Reading an Antibody Interface on an Hpt Domain, One Change at a Time

The target is an Hpt domain-containing protein from Parvularculaceae, and the binder is an antibody Fv, a paired heavy and light variable domain.

Target sequence: MTAASAIDFNHLNKYVMGDDTLRDEVLSIFVEQLGMLLEKFDPAIDDYSWKNTAHTLKGAARGVGAWDVGDLCQEAETLTGDVGNKEKARKMLLEALKRKSKDVIEAAQNVVGGREEGLINV

Starting binder, heavy chain then light chain: VH: QVQLVQSGAEVKKPGSSVKVSCKASGGSLNYYLVSWVRQAPGQGLEWMGGILIVFGMINYAQKFQGRVTITADESTSTAYMELSSLRSEDTAVYYCARLRFTRRLIPYAGVWGQGTMVTVSS VL: QSVLTQPPSVSGAPGQRVTISCTGGNSKIGAGYYVHWYQQLPGAAPKLLIYGNNKRPSGVPDRFSGSQSGTSASLAITGLQADDEADYYCQSSERGSTQLFFGGGTQLTVL

Computed backbone of the complex, before any changes:
């Protein structure tokens, strides 16, 4: 199975109106937010925090065209309440989410490249 | 060329609420940070809060936490700011702005609304 | 406790040069945060004048310039005109943040 693009750039380019600089800004912000949100994802946290984190990442992922990450987050939202083996289900889903998120981060960083992101840090 | 058009001036009683709208024409707000900034008569610019719509990121200035609500309607390219429990000190011109991020992700306001005068008096 | 400090006022004669400072300390401007500048004419909304320390958006004349050194940023205006009489604000933010830090504003008078 050939994996679909980690980011649907047709979607993103449509909404940034072909502005490559705005696209790169949006992708750079997304990479920062994805990293922070993934750190909050813990299989053992309360339902409210779990669902809220999943919902937030779902919206952001779909906003940039990271459909697979968005779909995993939608599934994650259902892992609340009286779900059997909830922590195990959350752990398995989080592992899949982290793998897909790595692909998305790499795709975003390849587009943004080495342009100007690291100028201050060097 | 995008313009931000805000709702008209309002006169309010203390203790009431006001909701100011900010509509983009000739463009969209969805992939931009939208900020709300107010200016009391003879005073400087005061940041109230902002929303990065596509990511669902919302932040409020601590001074307004609990009194301000910022929302957006993606389908109409409109952002809203609601300020509750109004006092005479809330008399000000309220601006919306659409922001971009620099390469170091430091936002700046490229486009401003015309401002909405809100007068709070008994 | 403003994160960014500006002088409350500056003045100059037509044709002269003035500068407006914006000081933020090492945890802000000195840490490589970009500074942006806005002009607010009497009765008008603010307008972007300089972004990223020193870049001019289209339509801003080159007699407006920005610079940054150490913990301070500066807006320079040469060839002063009566129409430059306005309030000027610097602004910065933390990286990737929605929070904006404005300076207190500087009133420019052209005499």

Every structure and every verdict on binding below comes from computation; nothing here has been measured at the bench. The prefixes H: and L: mark the binder's heavy and light chains, each numbered sequentially from its first residue, and target residues are always called the target's.

1. Problem: The first step is H:L52F, in the second heavy-chain loop (CDR-H2). In the starting design, L52 only grazes the target's I29. We are trying to decide which designs to keep, so may I ask whether the H:L52F variant should bind the target worse than the running best, which for now is the starting design?

Solution: No, it is predicted to bind better, and the change is carried forward. The new F52 packs firmly against the target's I29. A likely reason is that the larger, nonpolar phenylalanine offers more surface to an isoleucine than leucine does.

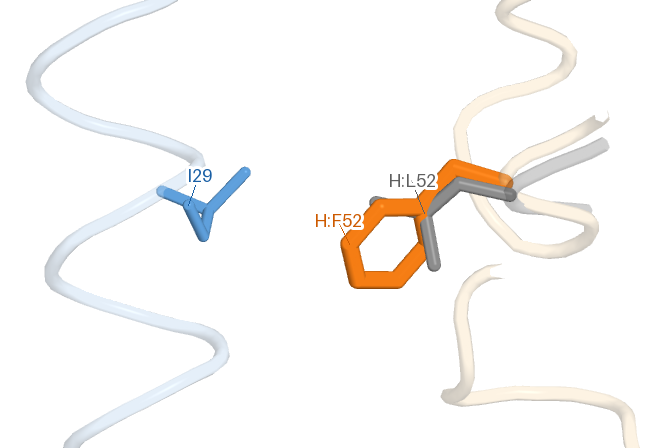
Close-up of H:L52F, with the old side chain in gray, the new one in orange and the target's I29 in blue. In every panel, a dashed line is a polar contact in that particular model; the description keeps to bonds found in a majority of the models.

2. Problem: Next comes H:R100F, in the third heavy-chain loop (CDR-H3). In the running best, R100 does two jobs: it packs on the target's L22 and forms a salt bridge with the target's E25. When comparing with the running best, could you tell me if the H:R100F version has improved predicted binding to the target?

Solution: No, predicted binding declines by a large margin, so R100 stays. The model does not settle on a trustworthy placement for this variant, so no new contacts can be read from it. The probable cause is the lost charge: phenylalanine can be nonpolar next to L22, but it cannot pair with the acidic E25.

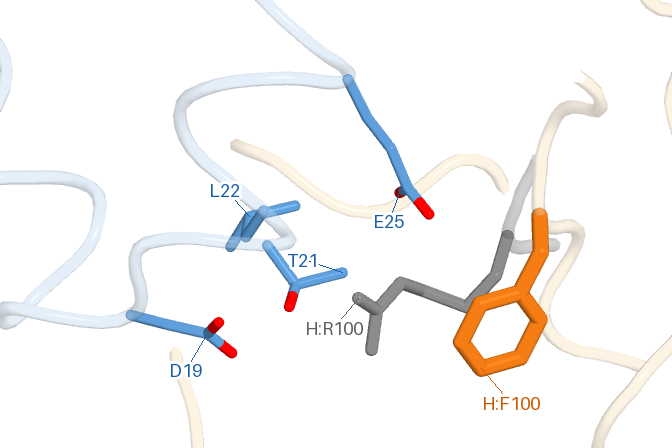
Close-up of H:R100F beside the target's D19, T21, L22 and E25.

3. Problem: This step is H:Y31N, in the first heavy-chain loop (CDR-H1). Y31 is a busy residue in the running best. It packs on the target's L12, Y15, V26 and G63, and its side chain hydrogen-bonds to the backbone of G63. Does H:Y31N leave the predicted affinity of the binder intact?

Solution: No, predicted affinity drops, and steeply, so the running best keeps Y31. Again there is no reliable placement from which to read new contacts. One plausible reason is polarity: asparagine brings a polar amide to a patch where the target presents mostly nonpolar surface.

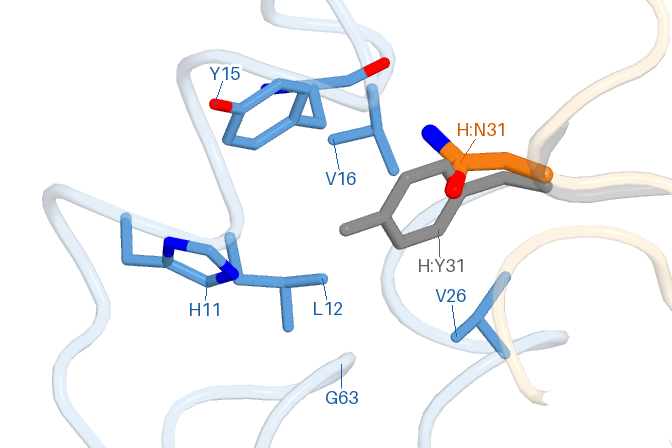
Close-up of H:Y31N, laid onto the earlier design's pose, with the target's H11, L12, Y15, V16, V26 and G63.

4. Problem: Now H:R103Y, again in CDR-H3 but out toward the target's C-terminal tail. In the running best R103 packs on the target's L119; in the starting design it was modelled in a salt bridge with the target's E116 instead. After H:R103Y, is the binder expected to bind the target more or less avidly?

Solution: Less avidly, it seems, by a plain though not drastic margin, and the change is dropped. Y103 leaves L119 and packs on the target's E116. Tyrosine carries no positive charge to offer that acidic residue, which may explain the decline. The arginine's own contacts differ between models, so this reading is tentative.

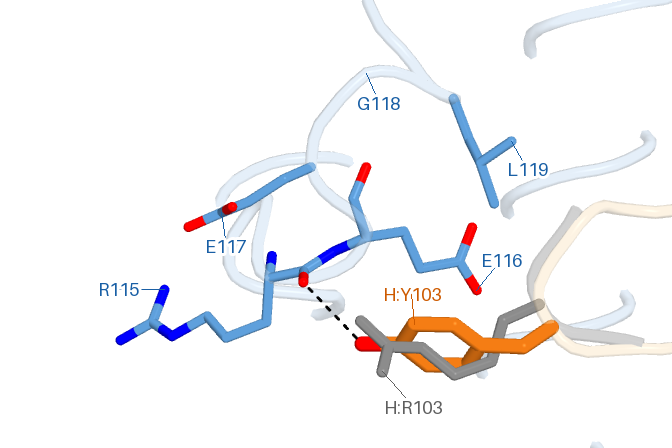
Close-up of H:R103Y near the target's R115, E116, E117, G118 and L119.

5. Problem: Back in CDR-H2, the step is H:F55L. F55 sits among nonpolar neighbours in the running best, packing on the target's V26, I29, F30, A60 and V64. Leucine is also nonpolar, but smaller and without a ring. Is H:F55L a predicted upgrade?

Solution: Yes, a predicted upgrade, and L55 joins the running best. The new residue keeps the target's I29, F30 and A60 but gives up V26 and V64. Elsewhere, H:M57 now packs on the target's I29 and H:R100 packs on E25. The smaller side chain may let these neighbours settle better, though a contact count alone would not have foretold the gain.

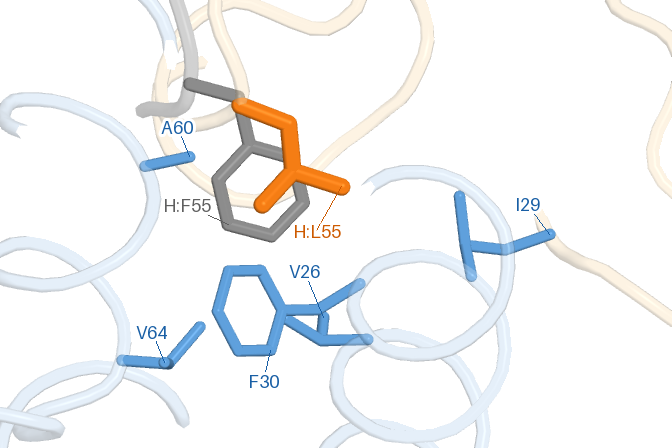
Close-up of H:F55L with the target's V26, I29, F30, A60 and V64.

6. Problem: The same position changes again, this time as H:L55Y. The running best has L55 packed on the target's I29, F30 and A60. Tyrosine restores an aromatic ring and adds a hydroxyl. Is this binder improved, by the prediction, with H:L55Y?

Solution: It appears not; predicted binding worsens greatly, and L55 stays. Curiously, Y55 keeps all three of the old contacts, adds V64, and hydrogen-bonds through its side chain to the backbone of the target's V26. H:R103 also picks up L119. Against that, H:M57 loses I29 and H:R100 loses a salt bridge with the target's D19. The hydroxyl may be unwelcome in such a nonpolar setting, but the contacts do not fully account for so large a fall.

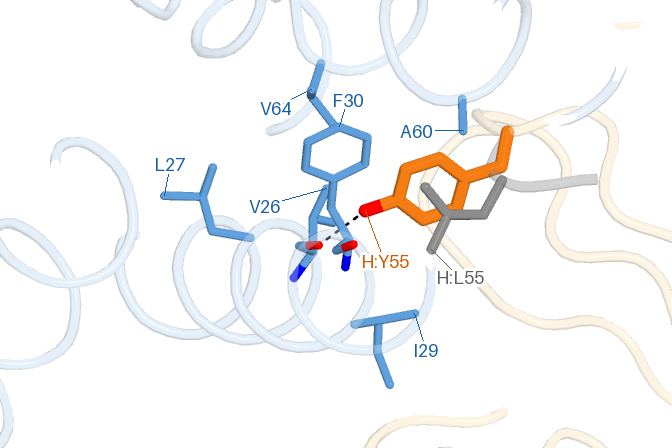
Close-up of H:L55Y with the target's V26, L27, I29, F30, A60 and V64.

7. Problem: In CDR-H1, the step is H:Y32L. Y32 has one contact in the running best, packing on the target's L22. Leucine would set one aliphatic side chain against another. Should we expect the H:Y32L variant to bind the target worse than the running best?

Solution: Yes, it is predicted to bind worse, and Y32 is kept. L32 holds no steady contact with the target. There are small gains elsewhere: H:N30 packs on Y15, and the backbone of L:G96 hydrogen-bonds to Q33. But H:Y31 loses V26 and its hydrogen bond to the backbone of G63, and H:M57 loses I29. Leucine is smaller than tyrosine, which may be why the contact with L22 goes.

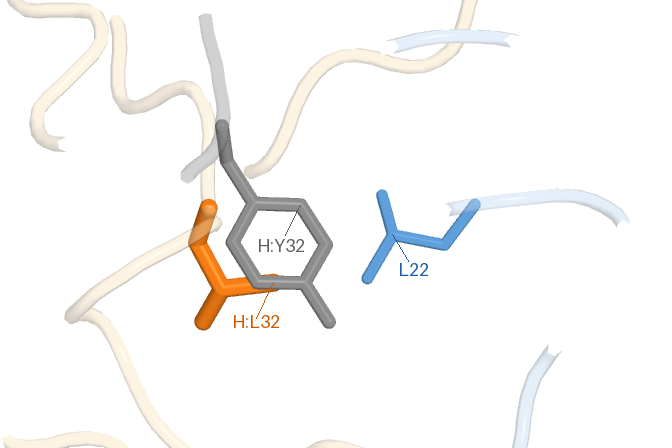
Close-up of H:Y32L beside the target's L22.

8. Problem: H:F52R returns to the position of the first step. In the running best, F52 packs on the target's I29. Arginine is long and positively charged. Compared with the running best, has the H:F52R version improved predicted binding?

Solution: No, predicted binding declines sharply, and F52 remains. No dependable placement emerges, so the new contacts are unknown. The likely trouble is charge: I29 is nonpolar and offers nothing for a positive group to pair with.

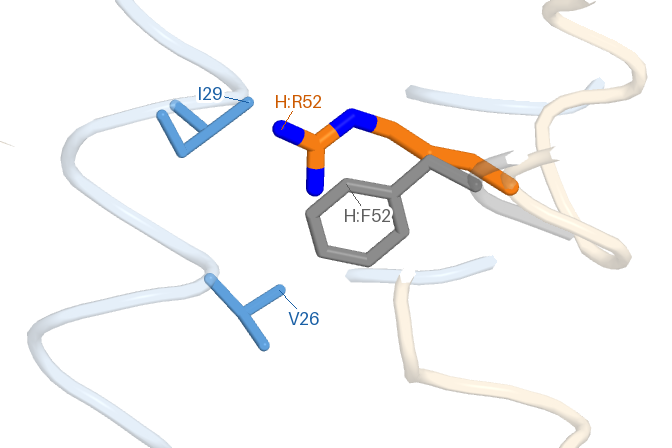
Close-up of H:F52R, laid onto the earlier design's pose, with the target's V26 and I29.

9. Problem: The next step is H:L105H, in CDR-H3. L105 packs on the target's S28 and I29 in the running best. Histidine brings a polar ring that can form hydrogen bonds. Does H:L105H leave the predicted affinity intact?

Solution: No, predicted affinity drops a long way, and L105 is retained. H105 still packs on the target's S28 and gains a hydrogen bond to E32, but it gives up I29. The new polar contact seems not to repay the lost nonpolar one, which is what one might expect when a polar ring replaces a greasy side chain.

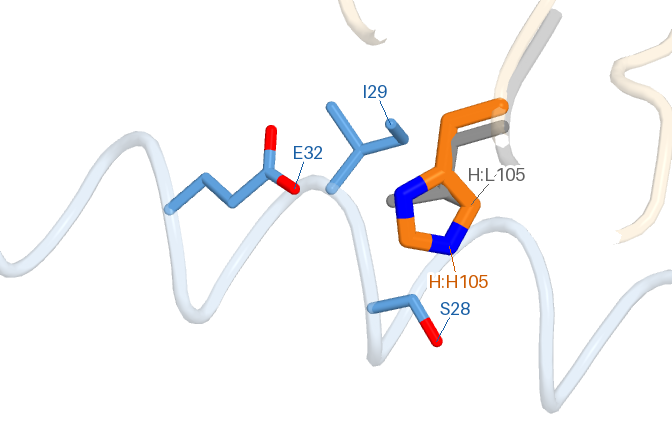
Close-up of H:L105H with the target's S28, I29 and E32.

10. Problem: H:V54I, in CDR-H2, adds a single carbon to a side chain that packs on the target's G63 in the running best. It is about as gentle as a change can be. After it, does the model expect the binder to hold the target more or less avidly?

Solution: Less avidly, it seems, by a plain margin, so V54 stays. I54 itself gains contacts, packing on the target's Y15, V26 and G63. However, the whole pose shifts. H:Y31 loses L12, V26 and its hydrogen bond to the backbone of G63, picking up only L22, while H:F52 gains V26. The extra bulk may be what pushes the binder out of its earlier placement.

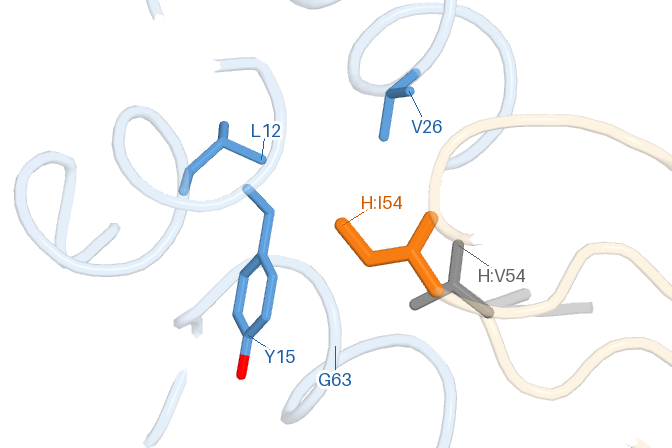
Close-up of H:V54I with the target's L12, Y15, V26 and G63.

11. Problem: H:F101L is a step in CDR-H3. F101 packs on the target's E25 and I29, and its backbone hydrogen-bonds to E25. Leucine keeps the nonpolar character but drops the ring. Is H:F101L a predicted upgrade?

Solution: No, more of a sidegrade: predicted binding is about the same, and the running best keeps F101. L101 reproduces every one of the old contacts. Around it, H:F52 gains V26 and the backbone of H:L55 hydrogen-bonds to Q33, while H:R100 no longer packs on E25. Nonpolar bulk, rather than an aromatic ring, seems to be what counts here.

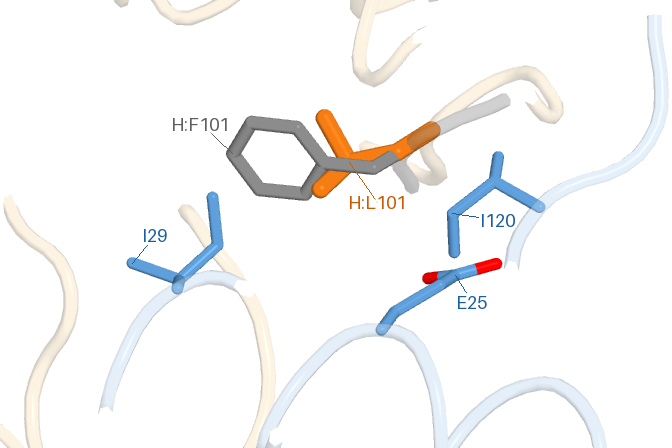
Close-up of H:F101L with the target's E25, I29 and I120.

12. Problem: The same residue now becomes serine, H:F101S. The starting point is unchanged: F101 packs on the target's E25 and I29, with a backbone hydrogen bond to E25. Serine is small and polar, but a backbone bond need not depend on the side chain. Is the binder improved, in prediction, by H:F101S?

Solution: It appears not; predicted binding worsens greatly, and F101 stays. The backbone hydrogen bond to E25 does survive, but the packing on E25 and I29 is gone, and L:R95 loses its salt bridge with the target's E32. The backbone bond is evidently not enough in the model. The missing nonpolar bulk is the likely reason.

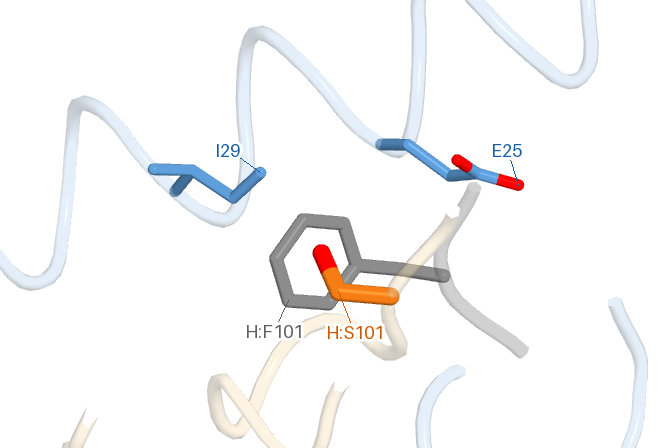
Close-up of H:F101S with the target's E25 and I29.

13. Problem: H:L55R puts a positive charge where L55 packs on the target's I29, F30 and A60. Would you expect this variant to bind the target worse than the running best?

Solution: Yes, far worse by the prediction, and the change is set aside. The model gives no placement firm enough to read contacts from. A charged side chain among nonpolar target residues is a poor match, and that is the probable explanation.

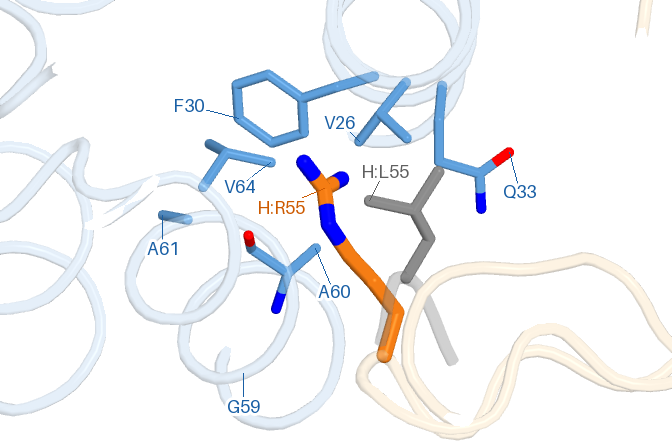
Close-up of H:L55R, laid onto the earlier design's pose, with the target's V26, F30, Q33, G59, A60, A61 and V64.

14. Problem: H:V54S trades the valine that packs on the target's G63 for a smaller, polar residue. Set beside the running best, does the H:V54S version show improved predicted binding?

Solution: No, predicted binding declines by a large margin, so V54 is kept. S54 makes only fleeting contact with the target's G59, A60 and G63. Serine has less nonpolar surface than valine, which probably costs the packing at this spot.

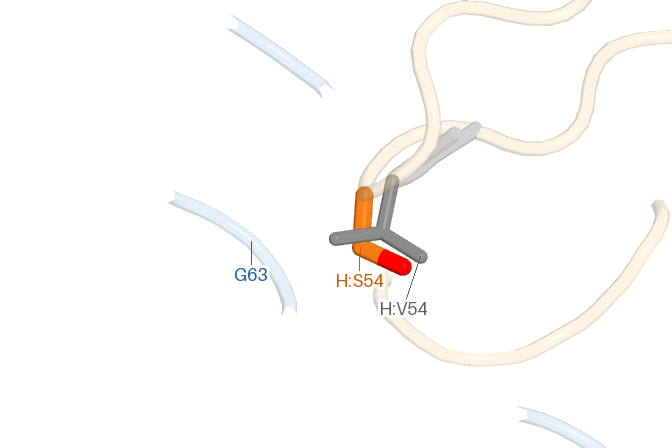
Close-up of H:V54S beside the target's G63.

15. Problem: The step moves to the light chain: L:G96Y, in its third loop (CDR-L3). G96 has no side chain to speak of and merely brushes the target's I29. Does L:G96Y leave the predicted affinity of the binder intact?

Solution: Yes, predicted affinity is about where it was, and the running best keeps G96. Y96 looks far busier, packing on the target's I29, E32 and M36 and hydrogen-bonding through its side chain to the backbone of Q33. The backbone of H:L55 also gains a hydrogen bond to Q33. The contacts do not explain why all this brings no predicted gain.

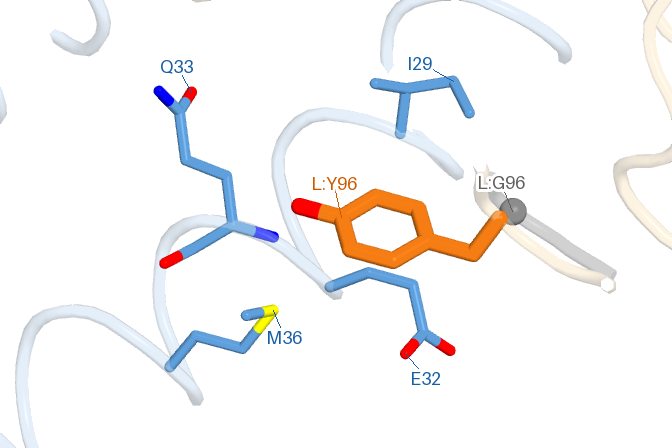
Close-up of L:G96Y with the target's I29, E32, Q33 and M36.

16. Problem: H:L105F keeps position 105 of CDR-H3 nonpolar but makes it larger. L105 packs on the target's S28 and I29. After H:L105F, is the binder predicted to bind more or less avidly?

Solution: Much less avidly, it seems, and L105 stays. There is no settled placement, so new contacts cannot be named. Since phenylalanine is nonpolar too, its greater size is the likelier problem.

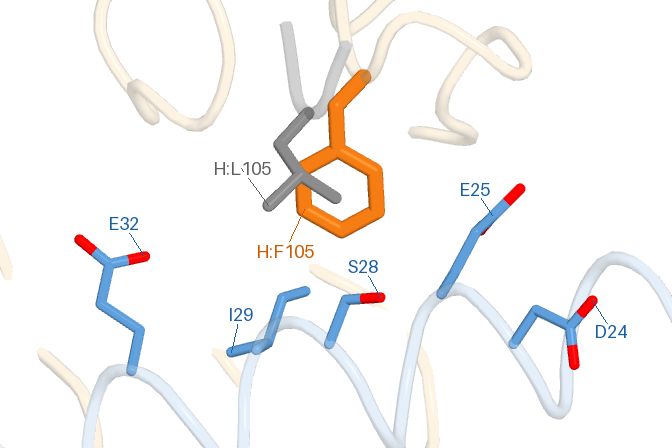
Close-up of H:L105F with the target's D24, E25, S28, I29 and E32.

17. Problem: H:Y31A returns to CDR-H1 and removes most of a side chain. In the running best, Y31 hydrogen-bonds to the target's H11 and to the backbone of G63, and packs on L12, Y15, V16, V26 and G63. Is H:Y31A a predicted upgrade?

Solution: Yes, a predicted upgrade, and A31 is carried forward. It packs on the target's Y15, V16 and L22. Nearby, H:N30 and H:V54 both gain Y15 and H:F52 gains V26, while H:R100 loses its salt bridge with D19. Alanine is small and nonpolar, so it may let the neighbours come closer without putting a polar group in the patch, as asparagine did.

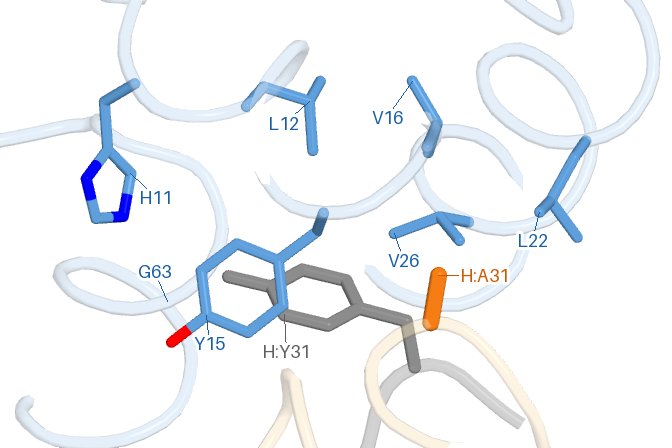
Close-up of H:Y31A with the target's H11, L12, Y15, V16, L22, V26 and G63.

The best design overall is therefore the one carrying H:L52F, H:F55L and H:Y31A together, and it is predicted to bind far better than the starting design.

Final binder, heavy chain then light chain: VH: QVQLVQSGAEVKKPGSSVKVSCKASGGSLNAYLVSWVRQAPGQGLEWMGGIFIVLGMINYAQKFQGRVTITADESTSTAYMELSSLRSEDTAVYYCARLRFTRRLIPYAGVWGQGTMVTVSS VL: QSVLTQPPSVSGAPGQRVTISCTGGNSKIGAGYYVHWYQQLPGAAPKLLIYGNNKRPSGVPDRFSGSQSGTSASLAITGLQADDEADYYCQSSERGSTQLFFGGGTQLTVL

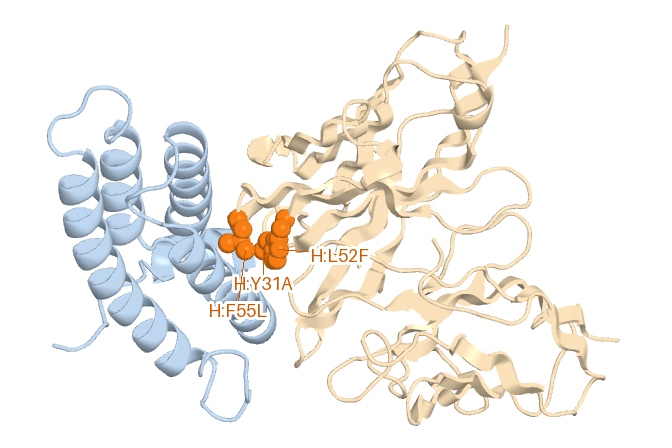
The whole final complex, with the target in pale blue, the binder in pale orange, and the side chains that differ from the start as orange spheres.

What does this target want from a binder? The predictions favor a mostly nonpolar heavy-chain surface against the target's Y15, V26, I29, F30 and A60, framed by a few well-placed charges. At H:52 they favor phenylalanine over leucine, and arginine fares badly. At H:55 leucine does best; phenylalanine is tolerable, while tyrosine and arginine are costly. H:54 suits valine closely: isoleucine is too much and serine too little. H:105 is just as particular, favoring leucine over both a polar and a larger ring. H:101 needs nonpolar bulk, and phenylalanine or leucine will do.

In CDR-H1, the predictions favor a small nonpolar residue at H:31, where alanine beats tyrosine and asparagine fails, and tyrosine at H:32 against the target's L22. For charge, keep arginine at H:100, facing E25. Arginine at H:103 is also favored over tyrosine, though its role is less clear. L:R95 pairs with E32 in the final model, but it was never changed, so its worth is untested.

Above all, avoid placing polar or charged side chains against the nonpolar patch, and do not trust added contacts by themselves. H:L55Y, H:V54I and L:G96Y all gained contacts at the changed residue, and none was predicted to bind better.